Scientist: The target is a bacterial alcohol dehydrogenase, with this sequence: MIKHHSIMKTRAVRLYGKKDLRLEEFDLPQIREDEILAKVVSDSICMSSYKASSQGTDHKRIPDDVAENPIIIGHEFAGELLEVGPKWAHKFKSGDKFSIQPALYYEKGPVGILSAPGYSYKYIGGDATYVVIPNEVMEQDCLLPLDPPCWW

The starting minibinder is: GDDYVFKLKDDDVYVTLKKDGNRLSVSIESEDDDDELMEAILAALMLLVKNPKITAEEVKKELEKKYGISSPRAKKFAELISKFKLVKFN

Predicted structure:
């Protein structure tokens, strides 16, 4: 297997339920044509992340099925783009520095309009080494240049 | 898999560590919701994500300086997390 072109391993903290946190290494899926592979360079944890971890599925942004489909914790982070799917190559490129606006307001997200990286997504959150940035982040203009603040 | 349960004697808190291949699971059981405990555990896990070779002393310093955790509690959590570090991920 040619590792450079096939699979990116990530190391992340995933939430499986109330106070059930797992630090693990696993393979990220290959990005789709409308997704972006990125490295997390800096992150921070705020009260919202602690509260979400304690509440599990009682939290409005945590999907009901996290025991089977755990999410990556941490909604405040910044990093560097590694591989940009063809849909977004006209706007972004490898090496670009970014931050994420976690409030997407995307109705078709995993928990509807409340969906946010670091709460609702299997492959994107700040407490990880590598992430897959889903299409809706770019569609909602939530993939930001690093110059804006990384958190509020 | 191997299961390890640690009681933090002063807090009636049980931390369950499970190893299953290259996965390390941490589950916390306590009588009360303790935001400082949750913050310390999440912070320590984040430090391990960034630097799997981090030492207990480095964890203690980061919990005190960056996260404002009290020195005695930071030491307790650093010692707990350094036991997790002895469990290889690869």
């Amino acid at each position: 297997m040619i590792k450079h072109h096939s699979i990116m391993k990530t190391r992340a903290v995933r939430l499986y339920g109330k106070k059930d946190l797992r630090l693990e290494e696993f393979d990220l899926p290959q990005i789709r044509e409308d997704e972006i592979l990125a490295k997390v360079v800096s992150d921070s944890i705020c009260m919202s992340s602690y509260k979400a971890s304690s509440q599990g599925t009682d939290h409005k942004r945590i999907p009901d099925d996290v025991a089977e489909n755990p999410i990556i914790i941490g909604h405040e982070f910044a990093g560097e783009l590694l591989e940009v799917g063809p849909k977004w190559a006209h706007k972004f490129k490898s090496g670009d520095k970014f931050s994420i606006q976690p409030a997407l307001y995307y109705e078709k997200g995993p928990v509807g309009i409340l969906s946010a990286p670091g709460y609702s997504y299997k492959y994107i959150g700040g407490d990880a080494t590598y992430v897959v940035i889903p299409n809706e982040v770019m569609e909602q203009d939530c993939l930001l240049p690093l110059d804006p603040p990384c958190w509020w | 898999g191997d299961d390890y349960v640690f009681k933090l004697k002063d807090d009636d808190v049980y931390v369950t560590l499970k190893k299953d291949g290259n996965r390390l699971s941490v589950s916390i059981e306590s009588e009360d919701d303790d935001d400082e405990l949750m913050e310390a555990i999440l912070a320590a896990l984040m430090l391990l994500v960034k630097n799997p070779k981090i030492t207990a002393e480095e964890v203690k310093k980061e919990l005190e300086k960056k996260y404002g955790i009290s020195s005695p509690r930071a030491k307790k959590f650093a010692e707990l997390i350094s036991k997790f570090k002895l469990v290889k991920f690869n």

All structures and outcomes here come from a prediction model, and real binding may differ.

What happens on changing the binder's Met38 to Phe?

Colleague: Predicted affinity falls. Met38, in the first helix, rests against the target's Lys19 and Tyr50. A rigid ring may fit there less easily than flexible methionine, but the variant cannot be placed reliably. The starting design remains the parent.

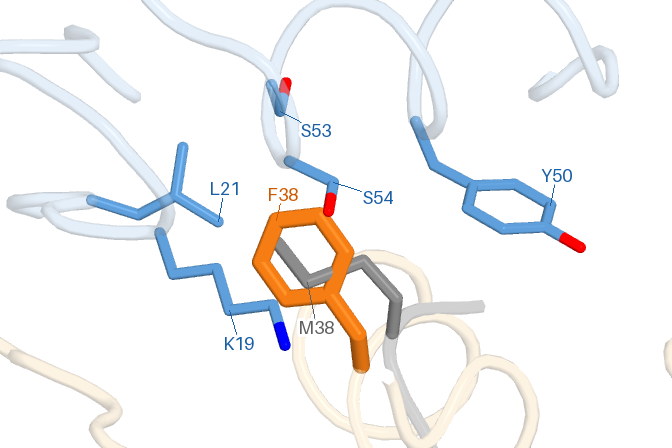
Met38 to Phe near target Lys19 and Tyr50, with the old side chain gray, the new one orange and target residues blue. Each close-up shows one of several predicted models, with close polar atoms joined by dashes; only those that persist from model to model count as bonds in the text.

Scientist: And Met38 to Phe together with Ser27 to Thr and Glu39 to Lys?

Colleague: That ranks worse and is dropped. In the parent, Ser27 on the third strand grazes the target's Lys19 and Asp20, while Glu39 lies against target Tyr50. The new binding geometry is uncertain, and neither added change evidently rescues the phenylalanine.

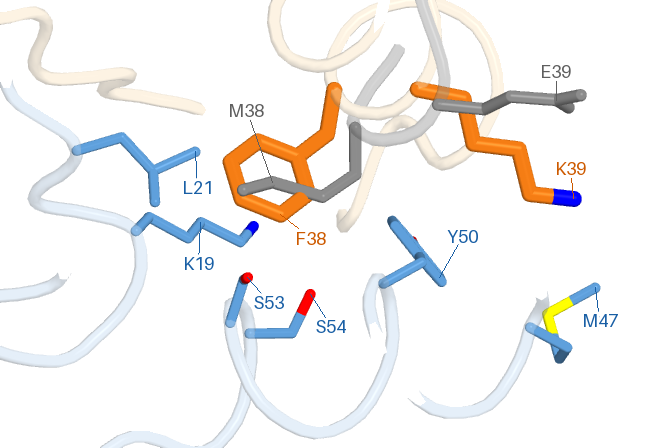
Met38 to Phe and Glu39 to Lys, with target Lys19, Met47 and Tyr50.

Scientist: What about Met46 to Leu?

Colleague: It is predicted to weaken binding, so methionine stays. Met46 reaches from the first helix to the target's Asp43, Ile45 and Asp127. Shorter, branched leucine may not span that surface, though there is no dependable arrangement to check.

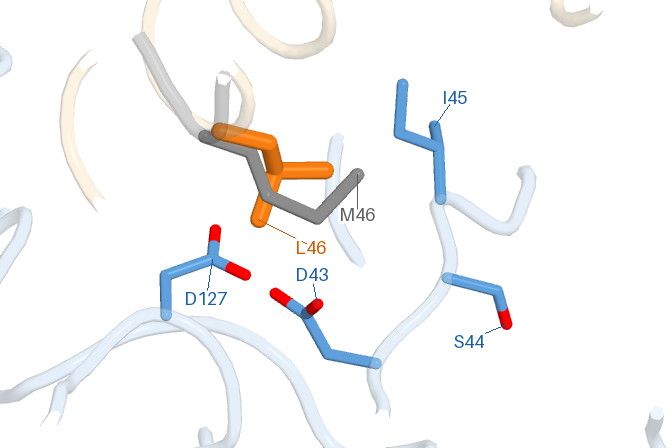
Met46 to Leu beside target Asp43, Ile45 and Asp127.

Scientist: Ala43 to Phe, in the same helix?

Colleague: Predicted affinity rises, and this becomes the parent. Alanine only brushes the target's Ile45, and phenylalanine makes no lasting target contact. Elsewhere, binder Ser30 gains a hydrogen bond to target Lys19. The benefit may be indirect, since the ring's contacts don't explain it.

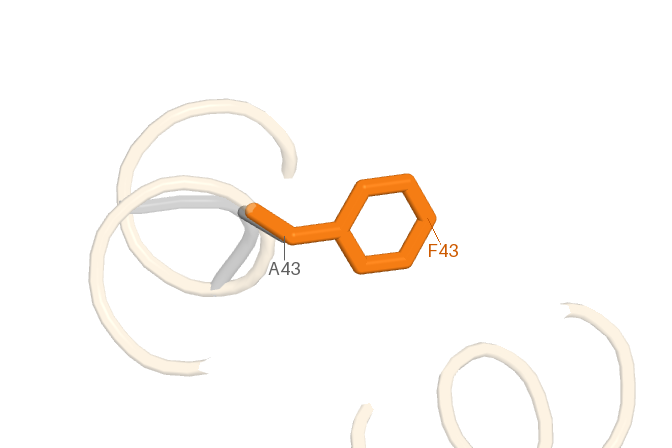
Ala43 to Phe, with no target residue near enough to draw.

Scientist: How does Arg23 to Glu with Leu42 to His fare?

Colleague: It ranks far worse and is discarded. Binder Arg23, on the third strand, forms a salt bridge with target Glu24, though it also sits near the like-charged Arg22. Binder Leu42 nestles against the target's Leu21, Ile45 and Tyr50. Losing the bridge or putting polar histidine in that hydrophobic patch could be costly, but the variant's placement is unreliable.

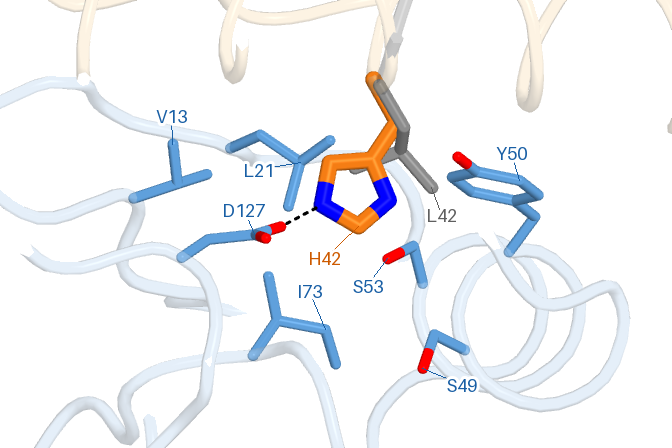
Leu42 to His among target Val13, Leu21 and Tyr50.

Scientist: Asn22 to Lys with Ile28 to Glu?

Colleague: Predicted affinity is much lower, so the parent stands. Asn22, in a loop, skims target residues Leu23 to Glu25. Ile28, on the third strand, makes a backbone hydrogen bond with target Lys19 and also leans against it. The model gives no trustworthy picture of the new contacts.

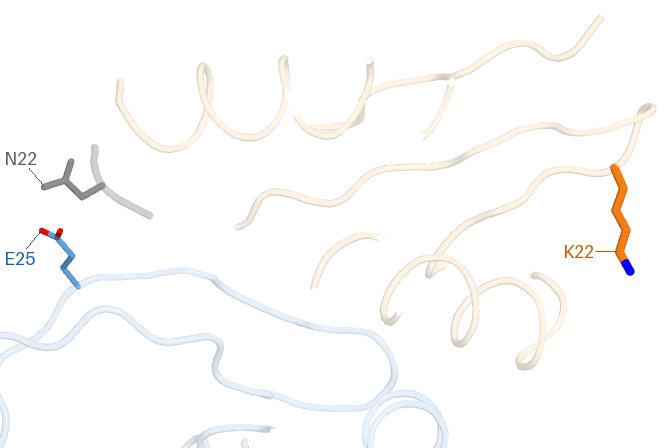
Asn22 to Lys near target Glu25, with the variant laid onto the parent's pose.

Scientist: And Asn22 to Lys with Ile28 to Met?

Colleague: That pair is predicted to be advantageous and is carried forward. Lys22 forms a salt bridge with target Glu25, and Met28 preserves both the backbone bond and the packing with target Lys19. Binder Lys50 loses its bridge to target Asp43. Only position 28 separates this variant from the previous one, which suggests that it needs a nonpolar side chain.

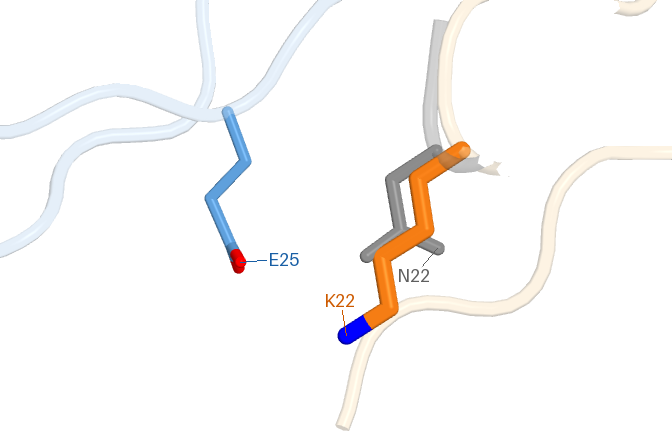
Asn22 to Lys beside target Glu25.

Scientist: What does Met38 to Phe do in this parent?

Colleague: Predicted affinity falls sharply, and Met38 is kept. The ring retains methionine's contacts with target Lys19, Tyr50 and Ser53 and adds Leu21. Binder Asp35 gains a hydrogen bond to target Tyr50, while Ser30 loses its bond to target Lys19. These contacts don't readily explain so large a drop.

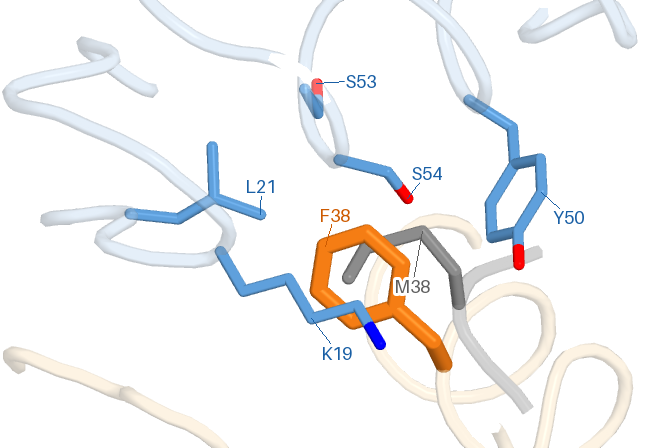
Met38 to Phe among target Lys19, Leu21, Tyr50 and Ser53.

Scientist: How about Ser27 to Lys, Asp35 to Lys and Lys50 to Arg?

Colleague: Together they are predicted to strengthen binding, giving a new parent. Lys27 lies against target Asp20, where serine only grazed Lys19. At position 35, in the first helix, a salt bridge to target Lys51 gives way to packing against Met47 and Tyr50.

Further along that helix, Lys50 made only glancing contacts. Arg50 restores the bridge to target Asp43 and hydrogen-bonds to the backbone of Val40, Gly126 and Ala128. Its broad guanidinium group suits such a cluster of acceptors, though no change can be credited alone. Binder Asp33 also gains a hydrogen bond to target Tyr50.

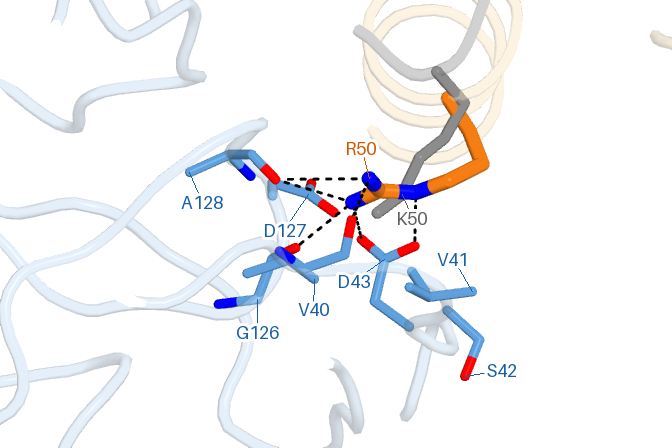
Lys50 to Arg with target Val40, Asp43, Gly126 and Ala128.

Scientist: With those in place, what about Met38 to Phe?

Colleague: It ranks worse, leaving the parent unchanged. Methionine now touches the target's Lys19, Leu21 and Tyr50, and phenylalanine extends that to Ser53 and Ser54. I infer that shape matters more here than added contact.

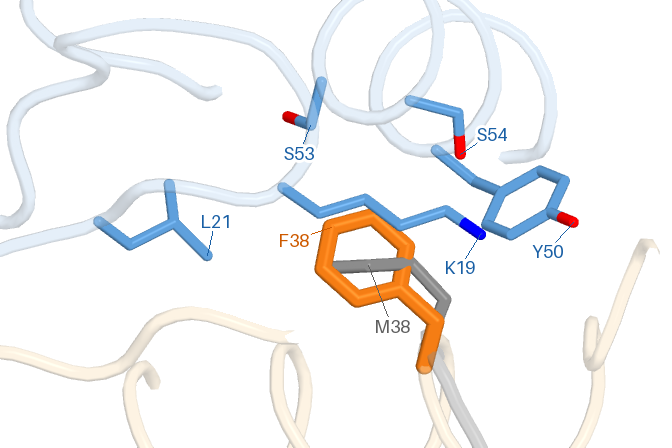
Met38 to Phe beside target Leu21, Tyr50, Ser53 and Ser54.

Scientist: Ser30 to Trp, Met38 to His and Phe89 to Ala?

Colleague: The combination is predicted to be damaging and is not kept. Trp30, in a loop, settles against target Lys19, which serine hardly reached. Ala89 loses phenylalanine's faint contact with target Arg11. His38 hydrogen-bonds to target Ser53 but lets go of Leu21. Another ring at 38 may be the problem, though the other changes could contribute.

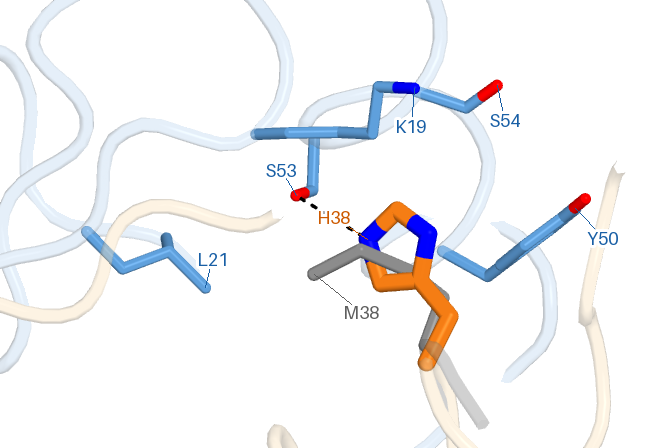
Met38 to His near target Leu21, Tyr50 and Ser53.

Scientist: What of Lys9 to Gly, Met38 to Phe and Leu42 to Met?

Colleague: Predicted affinity is lower, so the parent holds. Position 9, on the first strand, has no persistent target contact either way. Phe38 trades the target's Tyr50 for Ser53, while Met42 trades Leu21 for Ile45 and Ser49. Phe38 already ranks worse alone, so this says little about Met42.

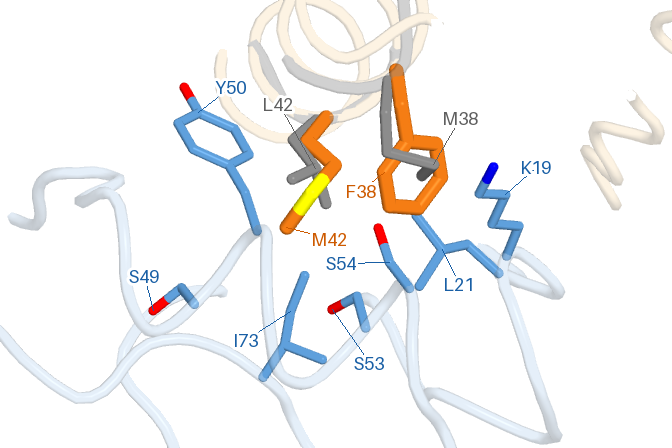
Leu42 to Met and Met38 to Phe, with target Leu21, Ser49, Tyr50 and Ser53.

Scientist: And Leu42 to Met with Phe77 to Leu?

Colleague: This ranks far worse and is set aside. Met42 again leaves target Leu21 for Ile45 and Ser49, and binder Arg50 loses its hydrogen bond to target Gly126. Position 77, in the third helix, stays clear of the target, but shrinking it might loosen the binder's fold.

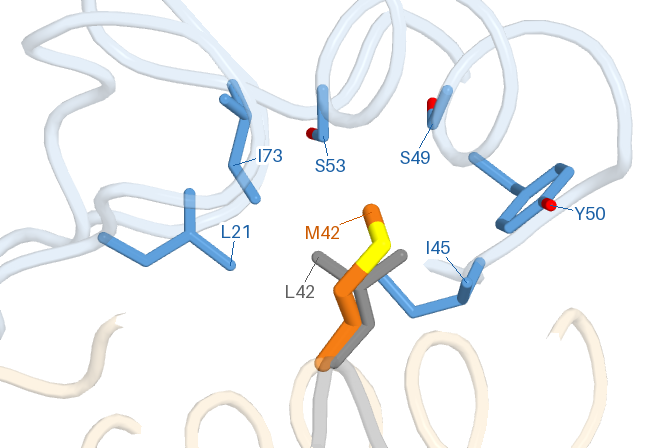
Leu42 to Met near target Leu21, Ile45 and Ser49.

Scientist: Leu24 to Lys with Leu42 to Phe?

Colleague: Predicted affinity drops steeply, and both leucines stay. Binder Leu24, on the third strand, makes a backbone hydrogen bond with target Leu23, which disappears with lysine. Phe42 keeps leucine's partners and adds the target's Ile45 and Ser49, but the binder shifts and Lys22 loses its bridge to target Glu25. Either change might disturb the strand pairing.

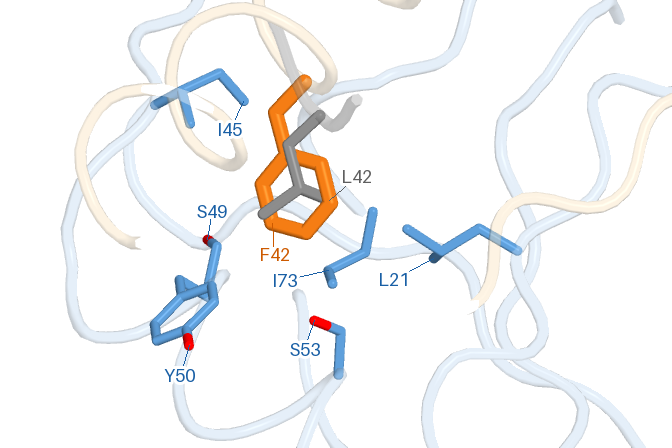
Leu42 to Phe among target Leu21, Ile45, Ser49 and Tyr50.

Scientist: What about Asp34 to Tyr with Leu42 to Met?

Colleague: They are predicted to weaken binding greatly and are not adopted. Asp34, in a loop, has no stable target contact, and tyrosine merely brushes target Lys19 and Tyr50. Met42 keeps target Leu21 this time, adding Ile45 and Ser49 but losing Ser53. Again the binder moves, and its Lys22 parts from target Glu25. Methionine may seat the helix less well than leucine, although Tyr34 could also be responsible.

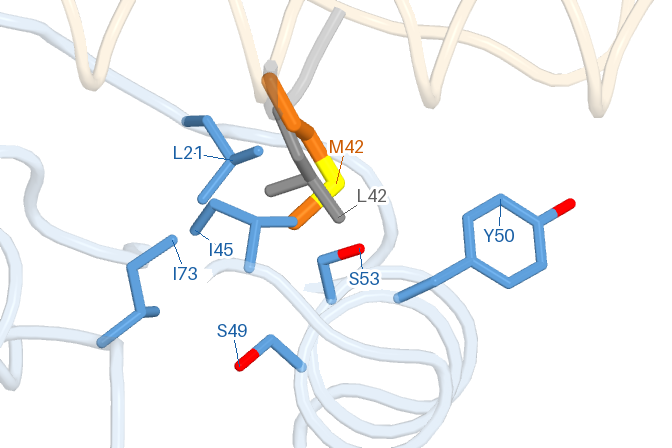
Leu42 to Met beside target Leu21, Ile45, Tyr50 and Ser53.

Scientist: Which design is best overall?

Colleague: The one combining Asn22 to Lys, Ser27 to Lys, Ile28 to Met, Asp35 to Lys, Ala43 to Phe and Lys50 to Arg. It ranks far better than the start, with a confidently predicted interface.

Its sequence is: GDDYVFKLKDDDVYVTLKKDGKRLSVKMESEDDDKELMEAILFALMLLVRNPKITAEEVKKELEKKYGISSPRAKKFAELISKFKLVKFN

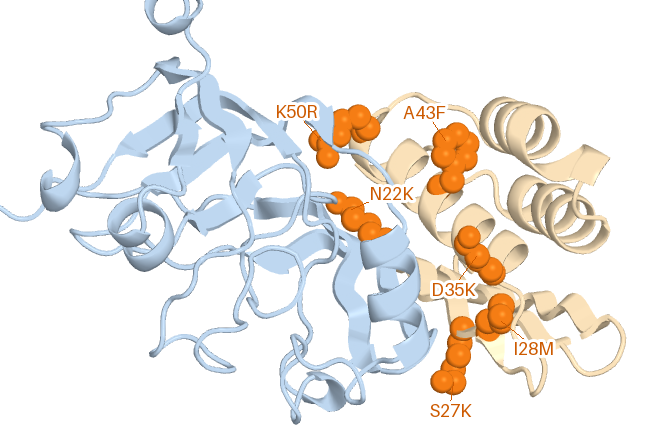
The final complex, with the target pale blue, the binder pale orange and side chains differing from the start as orange spheres.

Scientist: So what does this target want from a binder?

Colleague: The predictions favor a strand and a helix working together. The binder's Leu24, Val26 and Met28 pair through their backbone with the target's Leu23, Leu21 and Lys19, with a nonpolar side chain preferred at 28. In the helix, Met38, Leu42, Leu45 and Leu48 cover the largely hydrophobic surface around target Val13, Leu21, Leu23 and Tyr50. Long, flexible Met46 reaches target Ile45, and Val49 bonds to target Arg11 through its backbone.

Around that core, the favored design has Arg50 at the target's Asp43 and nearby backbone, Lys22 at Glu25, and Lys27 and Lys35 at Asp20 and Tyr50, though each arrived with other changes. Phe43 is favored without steady target contact.

The predictions argue against rings at 38, especially phenylalanine, leucine at 46 and glutamate at 28. Every variant replacing Leu42 also ranks worse, though always alongside other changes, so it is safest kept.